Researcher: The target is a GerMN domain-containing protein from Verrucomicrobiota.

Target sequence: MKTSLLCVLLGLFTLGMGGKPPVAIRFYVEGNRQDTETFSSPVHLENPPRDAFIEKIPVINERMIRAIYPFQAANGTWGCSFKLDEDGRISLDTFSGSRRGSSVVAMLSTQKHTRKVIDMVIDKQISDGVITIPYGLTELEISFLTKEFPVLGQSKNKKKKKETPSEEHPASPES

Starting minibinder: QEEEEEEEEDRLFEQFNKAMQQFGKQVVQRNGGPQSPEAQRELQDGYHEFSSQLMAMFERRERRQQQ

Here is the predicted structure of the unmutated complex.
């Protein structure tokens, strides 16, 4: 009764905890025309409309995102800005400086599908570690993003505090 | 006091969000809709700038609270 029953119970317990839907947001840069098709995938861009290729490896992925700011856009869809970690900031600075005139493509993946949200021409260098989807997201997609990433302007991590120092520390509630 | 500063910052965040929404409406109105290339470029640039300023404000608030 020692070891085998306990291992089975632990296995059952862990199976019940892994059910949240994954969401991924990734940004891909338009490939160089001289790149081989092994490293690029065909895509149809809308801004402006044209056929192009994007590099298969994203320049920004969801692991680089430290926080988000969703907002309602003027066209009835949602936008979202993404604050990147240092690796993402360097990547954004690098490709936005070296690939002016090329497009960057935002792809959103959920459990059910992957879609292109928007393509945008890179027209200036961006060094502040913020990349923005100005519109084209649905309210449902925003809800998935806000479950996965910290949202700026929410007071969760600072405020319930704990102003009574004897009860708990004034530090953040995440212990 | 620190609580008073947070309320002031929350008020500023709300004002900034309102300004961003007004900006979007003005761009659409000015261009006769959101679909023209000029409207799209204005929205992209403006929403980025508003978001960068909001994020900078949040970062300053975070640093102050760690002190």
């Amino acid at each position: 009764m020692k070891t085998s029953l306990l291992c089975v119970l632990l296995g059952l317990f862990t199976l019940g905890m892994g059910g949240k839907p994954p969401v991924a947001i990734r940004f891909y840069v338009e490939g160089n025309r001289q790149d081989t098709e092994t490293f690029s995938s065909p895509v149809h861009l809308e801004n402006p409309p044209r056929d192009a290729f994007i590099e298969k490896i994203p320049v920004i992925n969801e692991r680089m995102i430290r926080a988000i700011y969703p907002f309602q856009a003027a066209n009835g869809t949602w936008g979202c800005s993404f604050k990147l970690d240092e690796d993402g900031r360097i990547s954004l600075d690098t490709f936005s400086g070296s690939r002016r005139g090329s497009s960057v493509v935002a792809m959103l993946s959920t459990q059910k599908h992957t879609r292109k949200v928007i393509d945008m021409v890179i027209d200036k260098q961006i060094s502040d570690g913020v990349i923005t989807i100005p519109y084209g997201l649905t309210e449902l997609e925003i809800s998935f993003l806000t479950k996965e990433f910290p949202v700026l302007g929410q007071s969760k991590n600072k405020k319930k505090k704990k102003e009574t120092p004897s009860e708990e520390h004034p530090a953040s509630p995440e212990s | 006091q620190e609580e008073e500063e947070e309320e002031e910052e929350d008020r500023l965040f709300e004002q900034f969000n309102k300004a961003m929404q007004q900006f979007g409406k003005q761009v659409v109105q000015r261009n006769g809709g959101p679909q023209s290339p000029e409207a799209q470029r204005e929205l992209q640039d403006g929403y980025h700038e508003f978001s960068s300023q909001l994020m900078a404000m949040f970062e300053r608030r975070e640093r102050r609270q760690q002190q």

Modeller: Every structure and binding outcome here is predicted by computation, not measured.

Researcher: How does L43W/Y47F/H48K affect the binder compared with the starting design?

Modeller: It is predicted to underperform. On the binder's second helix, Trp43 trades target Tyr135 for Phe71, Ala73, Ala74 and a backbone hydrogen bond to Pro134. Phe47 lacks the hydroxyl that bonded to the target's Ala74 backbone, and Lys48 leaves target Val130 for a salt bridge with Asp123. The binder shifts, and its Ser51 loses a hydrogen bond to target Ser81. No single change can be blamed.

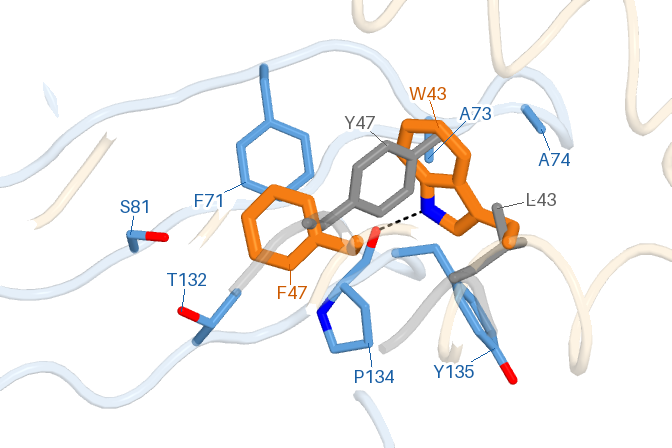
Y47F and L43W near target Phe71, Ala74 and Pro134, with old side chains gray, new ones orange and target residues blue. Here and below, any dashes link polar atoms that lie close in one sampled model; the text follows the consensus of the predictions, so the two can differ.

Researcher: Is H48V/S51L/S52D a stronger binder?

Modeller: No, it is predicted to be far weaker, with no reliable bound arrangement. Originally, binder His48 rests against target Val130, while Ser51 and Ser52 hydrogen-bond to target Ser81 and Asp128. Leucine cannot make that bond, and an aspartate would face another acid. Either could plausibly contribute.

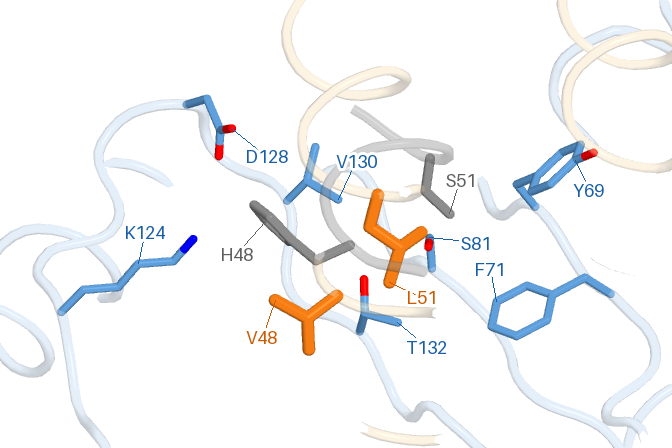
S51L and H48V near target Ser81, Val130 and Thr132.

Researcher: What is the expected consequence of E6R?

Modeller: None. Glu6, on the binder's first helix, has no stable partner, and arginine only grazes target Lys156. The position seems too peripheral for its charge to matter much.

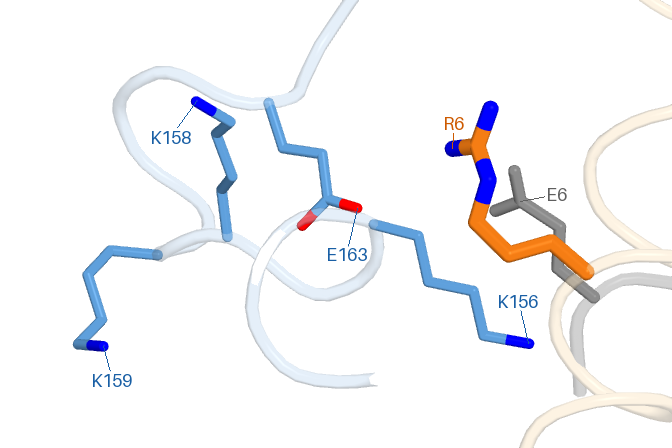
E6R near target Lys156, Lys158 and Lys159.

Researcher: How does M55F fare against the target?

Modeller: It is predicted to fare better, and becomes the incumbent. Met55, on the second helix, lies against target Ser81, Phe82, Lys83, Val130 and Leu152. Phenylalanine keeps these except Phe82 and also reaches Ala67, Ile68 and Tyr69. A broad, rigid ring probably covers this largely nonpolar patch more fully than a flexible chain.

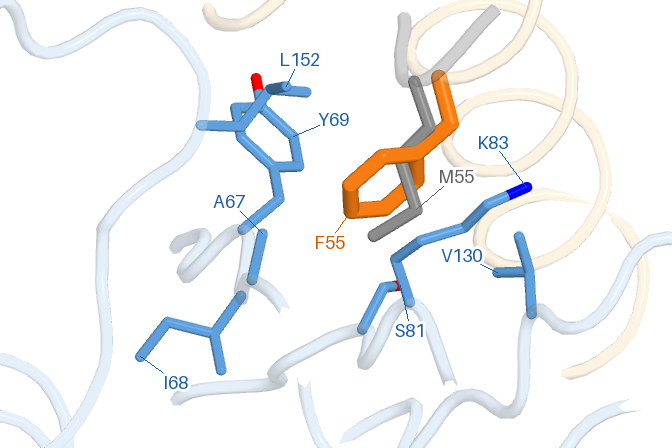
M55F among target Ala67, Tyr69, Lys83, Val130 and Leu152.

Researcher: How does F55L compare with the incumbent?

Modeller: It probably underperforms. Leucine retains only target Lys83 and Val130, giving up Ala67, Ile68, Tyr69, Ser81 and Leu152. Being hydrophobic is apparently not enough here, and the side chain also needs reach.

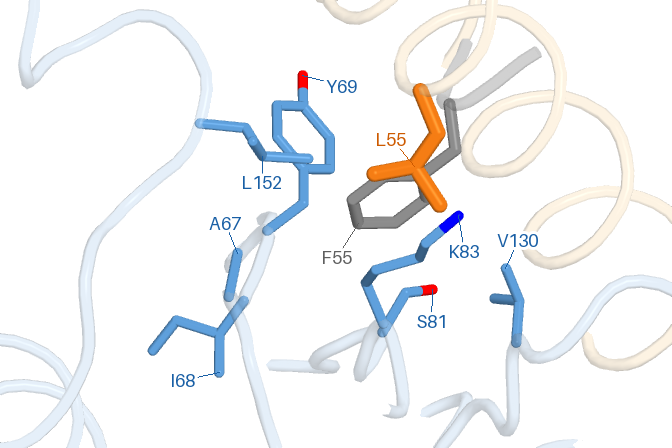
F55L among target Tyr69, Lys83, Val130 and Leu152.

Researcher: Does M20V/F55N bind more strongly?

Modeller: No, predicted binding is far weaker. On the first helix, Val20 still meets target Phe71 but no longer Tyr69. Asn55 hydrogen-bonds to target Lys83 and touches Val130, leaving the rest of the ring's patch. Both changes shrink nonpolar coverage, which a new polar bond seems unable to repay.

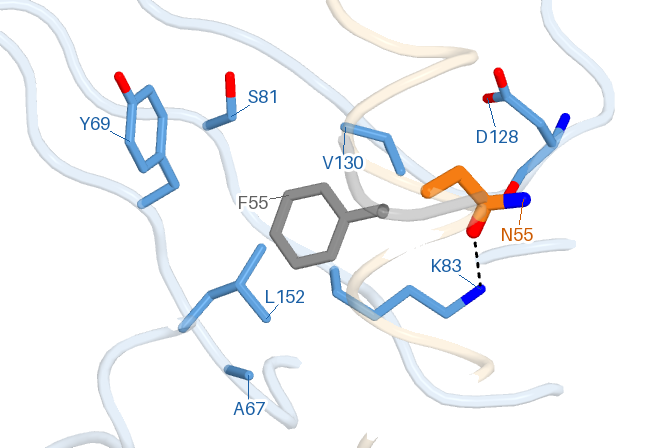
F55N near target Lys83, Val130 and Leu152.

Researcher: What is the prediction for N17T/D45H?

Modeller: Improvement. This becomes the incumbent. Thr17, on the first helix, keeps the hydrogen bond that asparagine made to target Tyr69. On the second helix, Asp45 sat close to target Asp123, acid against acid, whereas His45 hydrogen-bonds to it. Relieving that repulsion is a plausible explanation, though neither change is tested alone.

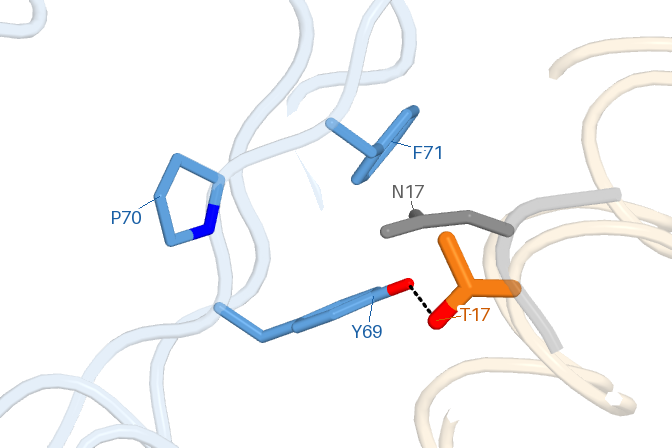
N17T beside target Tyr69, Pro70 and Phe71.

Researcher: How does Y47K/F55D fare?

Modeller: Far worse in the prediction, which finds no convincing way to dock it. Binder Tyr47 had lain against target Phe71, Ala73 and Pro134 and bonded to the Ala74 backbone, while Phe55 covered the patch around Val130. Replacing both rings with charges probably removes the main nonpolar anchors and makes burial costly.

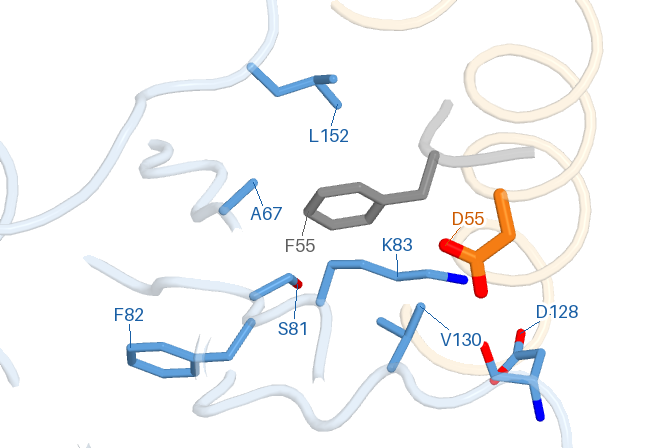
F55D, laid onto the earlier design's pose, near target Lys83, Asp128 and Val130.

Researcher: What does H45R/S52K do relative to the incumbent?

Modeller: It probably underperforms. Arg45 forms a salt bridge with target Asp123 but also approaches the positive Lys124. Lys52 merely leans against target Asp128, where serine made a hydrogen bond. The repulsion or the lost bond could be responsible, so aiming opposite charges at the target's acids is no guarantee of a gain.

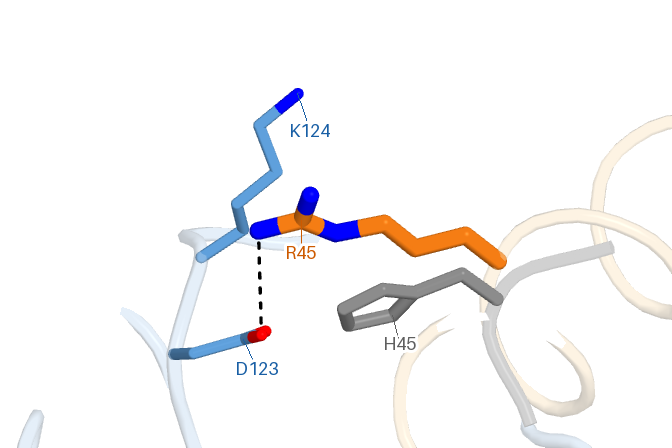
H45R beside target Asp123 and Lys124.

Researcher: Is D10N/E49R/S51Y a stronger binder?

Modeller: No, it is modelled as far weaker. Binder position 10 has no stable partner either way, and Arg49 loses glutamate's faint contact with target Lys124. Tyr51 replaces serine's hydrogen bond with bulk against target Tyr69, Phe71 and Ser81, while binder Met20 loses its hold on both those rings. I suspect the tyrosine crowds its neighbour out, though it is not isolated.

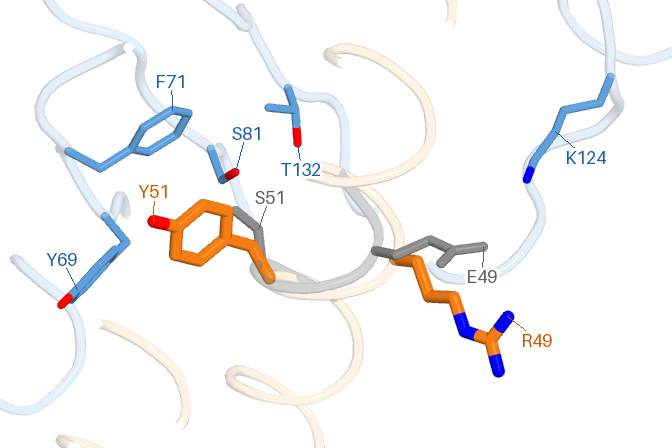
S51Y and E49R with target Tyr69, Phe71, Ser81 and Lys124.

Researcher: And the expected consequence of E3A?

Modeller: Essentially none. Near the start of the binder's first helix, neither glutamate nor alanine holds a lasting contact with the target.

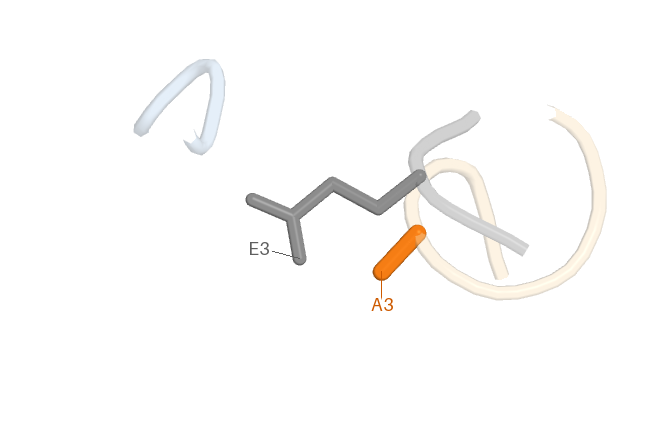
E3A, with the old binder laid onto the new pose and no target residue close enough to draw.

Researcher: How does L54K fare?

Modeller: About equally, by prediction, so the incumbent stays. Leu54, on the second helix, rests against target Tyr69. Lysine's long carbon chain preserves that contact and its tip adds a hydrogen bond, but binder Phe13 loses target Tyr69, Leu152 and Gly153. The gain and losses may cancel.

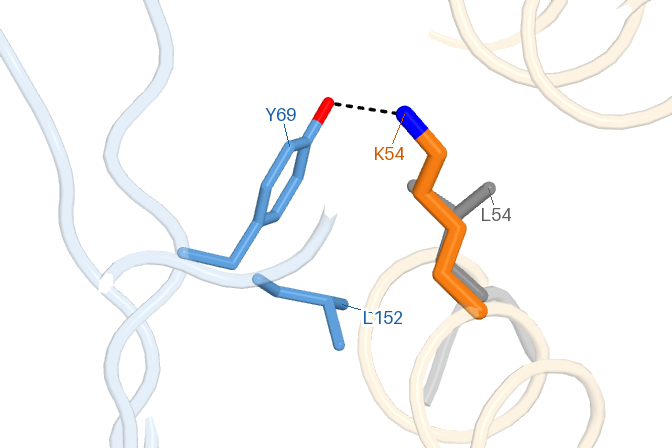
L54K beside target Tyr69 and Leu152.

Researcher: How does E3Q/F58L measure up to the incumbent?

Modeller: It probably falls short. Binder position 3 still has no partner. Late in the second helix, Leu58 keeps target Leu152 but loses Gly153, and binder Phe55 slips off target Phe82. Position 58 is the likelier cause, since E3A made little difference.

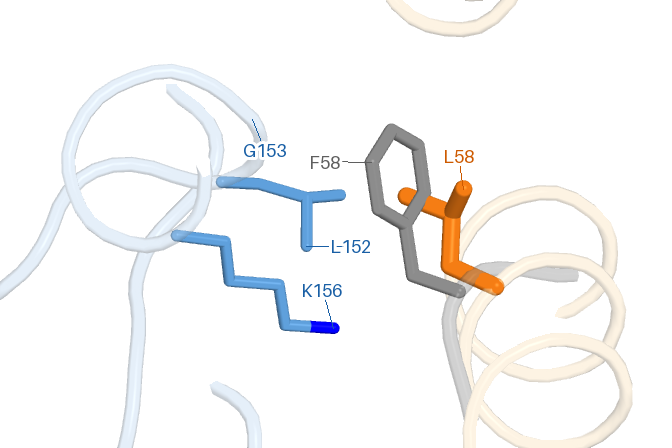
F58L near target Leu152, Gly153 and Lys156.

Researcher: Does F13I/Q40H/Q44L bind more strongly?

Modeller: Yes, it is predicted to be stronger, and becomes the incumbent. Early in the second helix, His40 hydrogen-bonds to target Tyr135, which glutamine only rested against, and also reaches Asn47. Leu44 keeps glutamine's partners, target Met120 and Pro134, and probably suits their nonpolar surfaces better. On the first helix, Ile13 only brushes target Tyr69, Leu152 and Gly153, which phenylalanine covered, while binder Leu54 picks up Leu152. The credit belongs to the combination.

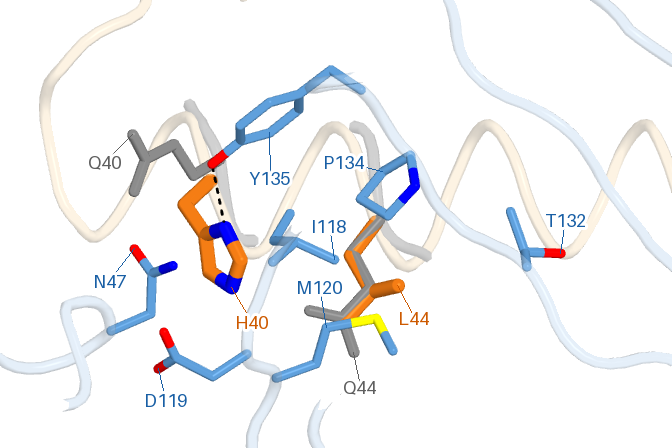
Q40H and Q44L near target Asn47, Met120, Pro134 and Tyr135.

Researcher: What is the prediction for S51E, in brief?

Modeller: A steep decline. Glutamate still hydrogen-bonds to target Ser81, but presses against Tyr69 and Phe71, and binder Met20 loses target Tyr69. This lone change echoes the tyrosine variant and suggests that position 51 has little room. Partly burying a charge probably adds to the cost.

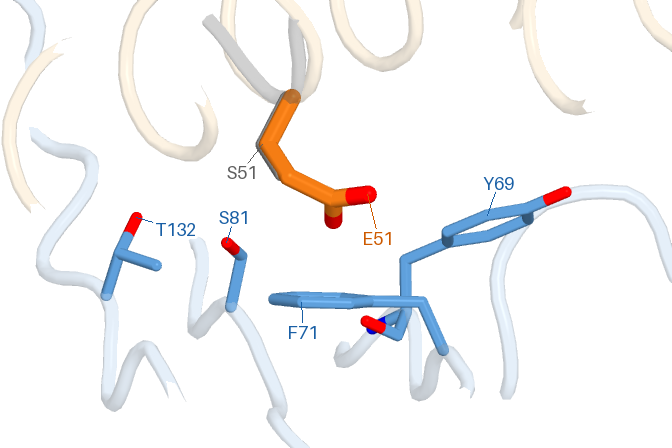
S51E among target Tyr69, Phe71, Ser81 and Thr132.

Researcher: How does R41M fare against the incumbent?

Modeller: It is expected to fare about equally. Arg41, on the second helix, forms a salt bridge with target Asp123, which methionine only skims. The bridge seems dispensable, perhaps because water competes for it.

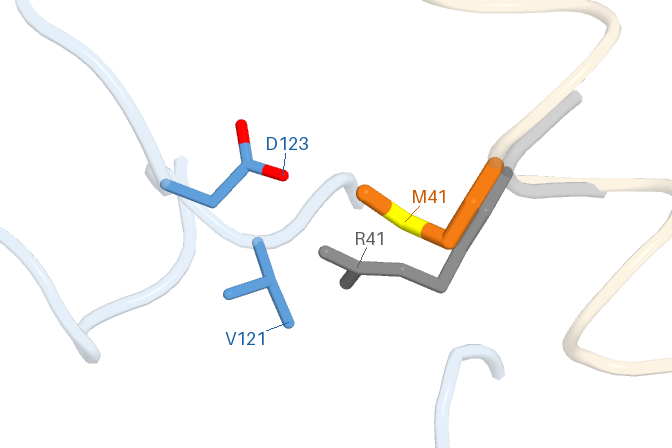
R41M near target Val121 and Asp123.

Researcher: How does Q35I/R41Q/Q53E compare?

Modeller: It probably matches the incumbent, which stays. In the binder's loop, Ile35 gains contact with target Asn75 and Tyr135, while neighbouring Pro34 loses Asn75. Gln41 exchanges the salt bridge for hydrogen bonds to target Asp123 and the Val121 backbone. Position 53 has no stable partner either way. The contacts don't explain why these additions bring no clear gain.

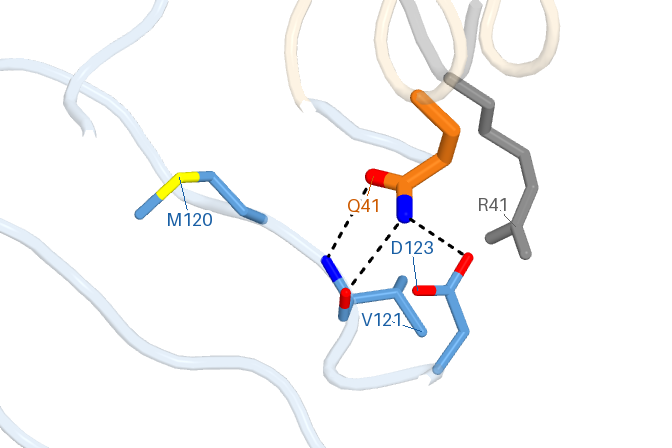
R41Q near target Met120, Val121 and Asp123.

Researcher: Is S36T/S51A/F58I a stronger binder?

Modeller: No, it is predicted to bind about as well, and is not kept. Binder loop position 36 stays unengaged. Ala51 gives up the bond to target Ser81 and sits lightly by Tyr69, Ser81 and Thr132, suggesting that smallness matters more there than the hydroxyl. Ile58 keeps target Leu152 and loses Gly153, as Leu58 did, so that lost contact alone doesn't explain the earlier decline.

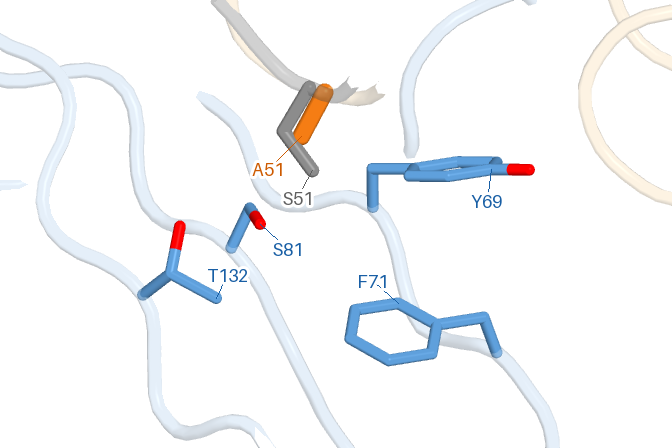
S51A among target Tyr69, Phe71, Ser81 and Thr132.

Researcher: Which design is best overall?

Modeller: The one carrying F13I/N17T/Q40H/Q44L/D45H/M55F. It is predicted to bind far better than the start, with a confidently modelled interface.

Final sequence: QEEEEEEEEDRLIEQFTKAMQQFGKQVVQRNGGPQSPEAHRELLHGYHEFSSQLFAMFERRERRQQQ

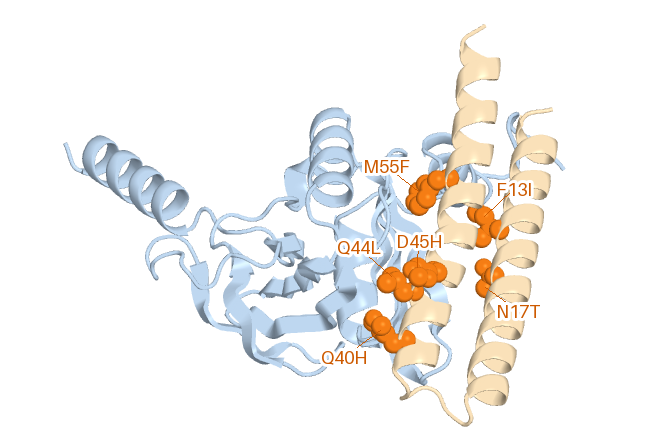
The whole final complex, with the target pale blue, the binder pale orange and side chains that differ from the start as orange spheres.

Researcher: What does this target want from a binder?

Modeller: The predictions favor nonpolar coverage of its strands, mostly from the binder's second helix. The clearest preference is phenylalanine at binder position 55, reaching target Ala67, Tyr69, Val130 and Leu152. The best design also keeps Tyr47 against target Phe71, Ala73 and Pro134, and Met20 against Tyr69 and Phe71, although those positions were changed only alongside others. Position 51 appears to need a small side chain, serine or alanine. Leu44 and Phe58 extend the nonpolar contact, though 58 may tolerate isoleucine.

Around that core, the predictions favor uncharged hydrogen bonders: binder Thr17 to target Tyr69, His40 to Tyr135, His45 to Asp123 and Ser52 to Asp128, each supported only in combination. Binder positions 3, 6, 41 and 54 tolerate the single changes tried.

They disfavor a shorter or polar side chain at 55, bulk or charge at 51, and charges replacing the aromatic anchors. Either charge at 45 is probably best avoided too, since target Asp123 and Lys124 sit side by side.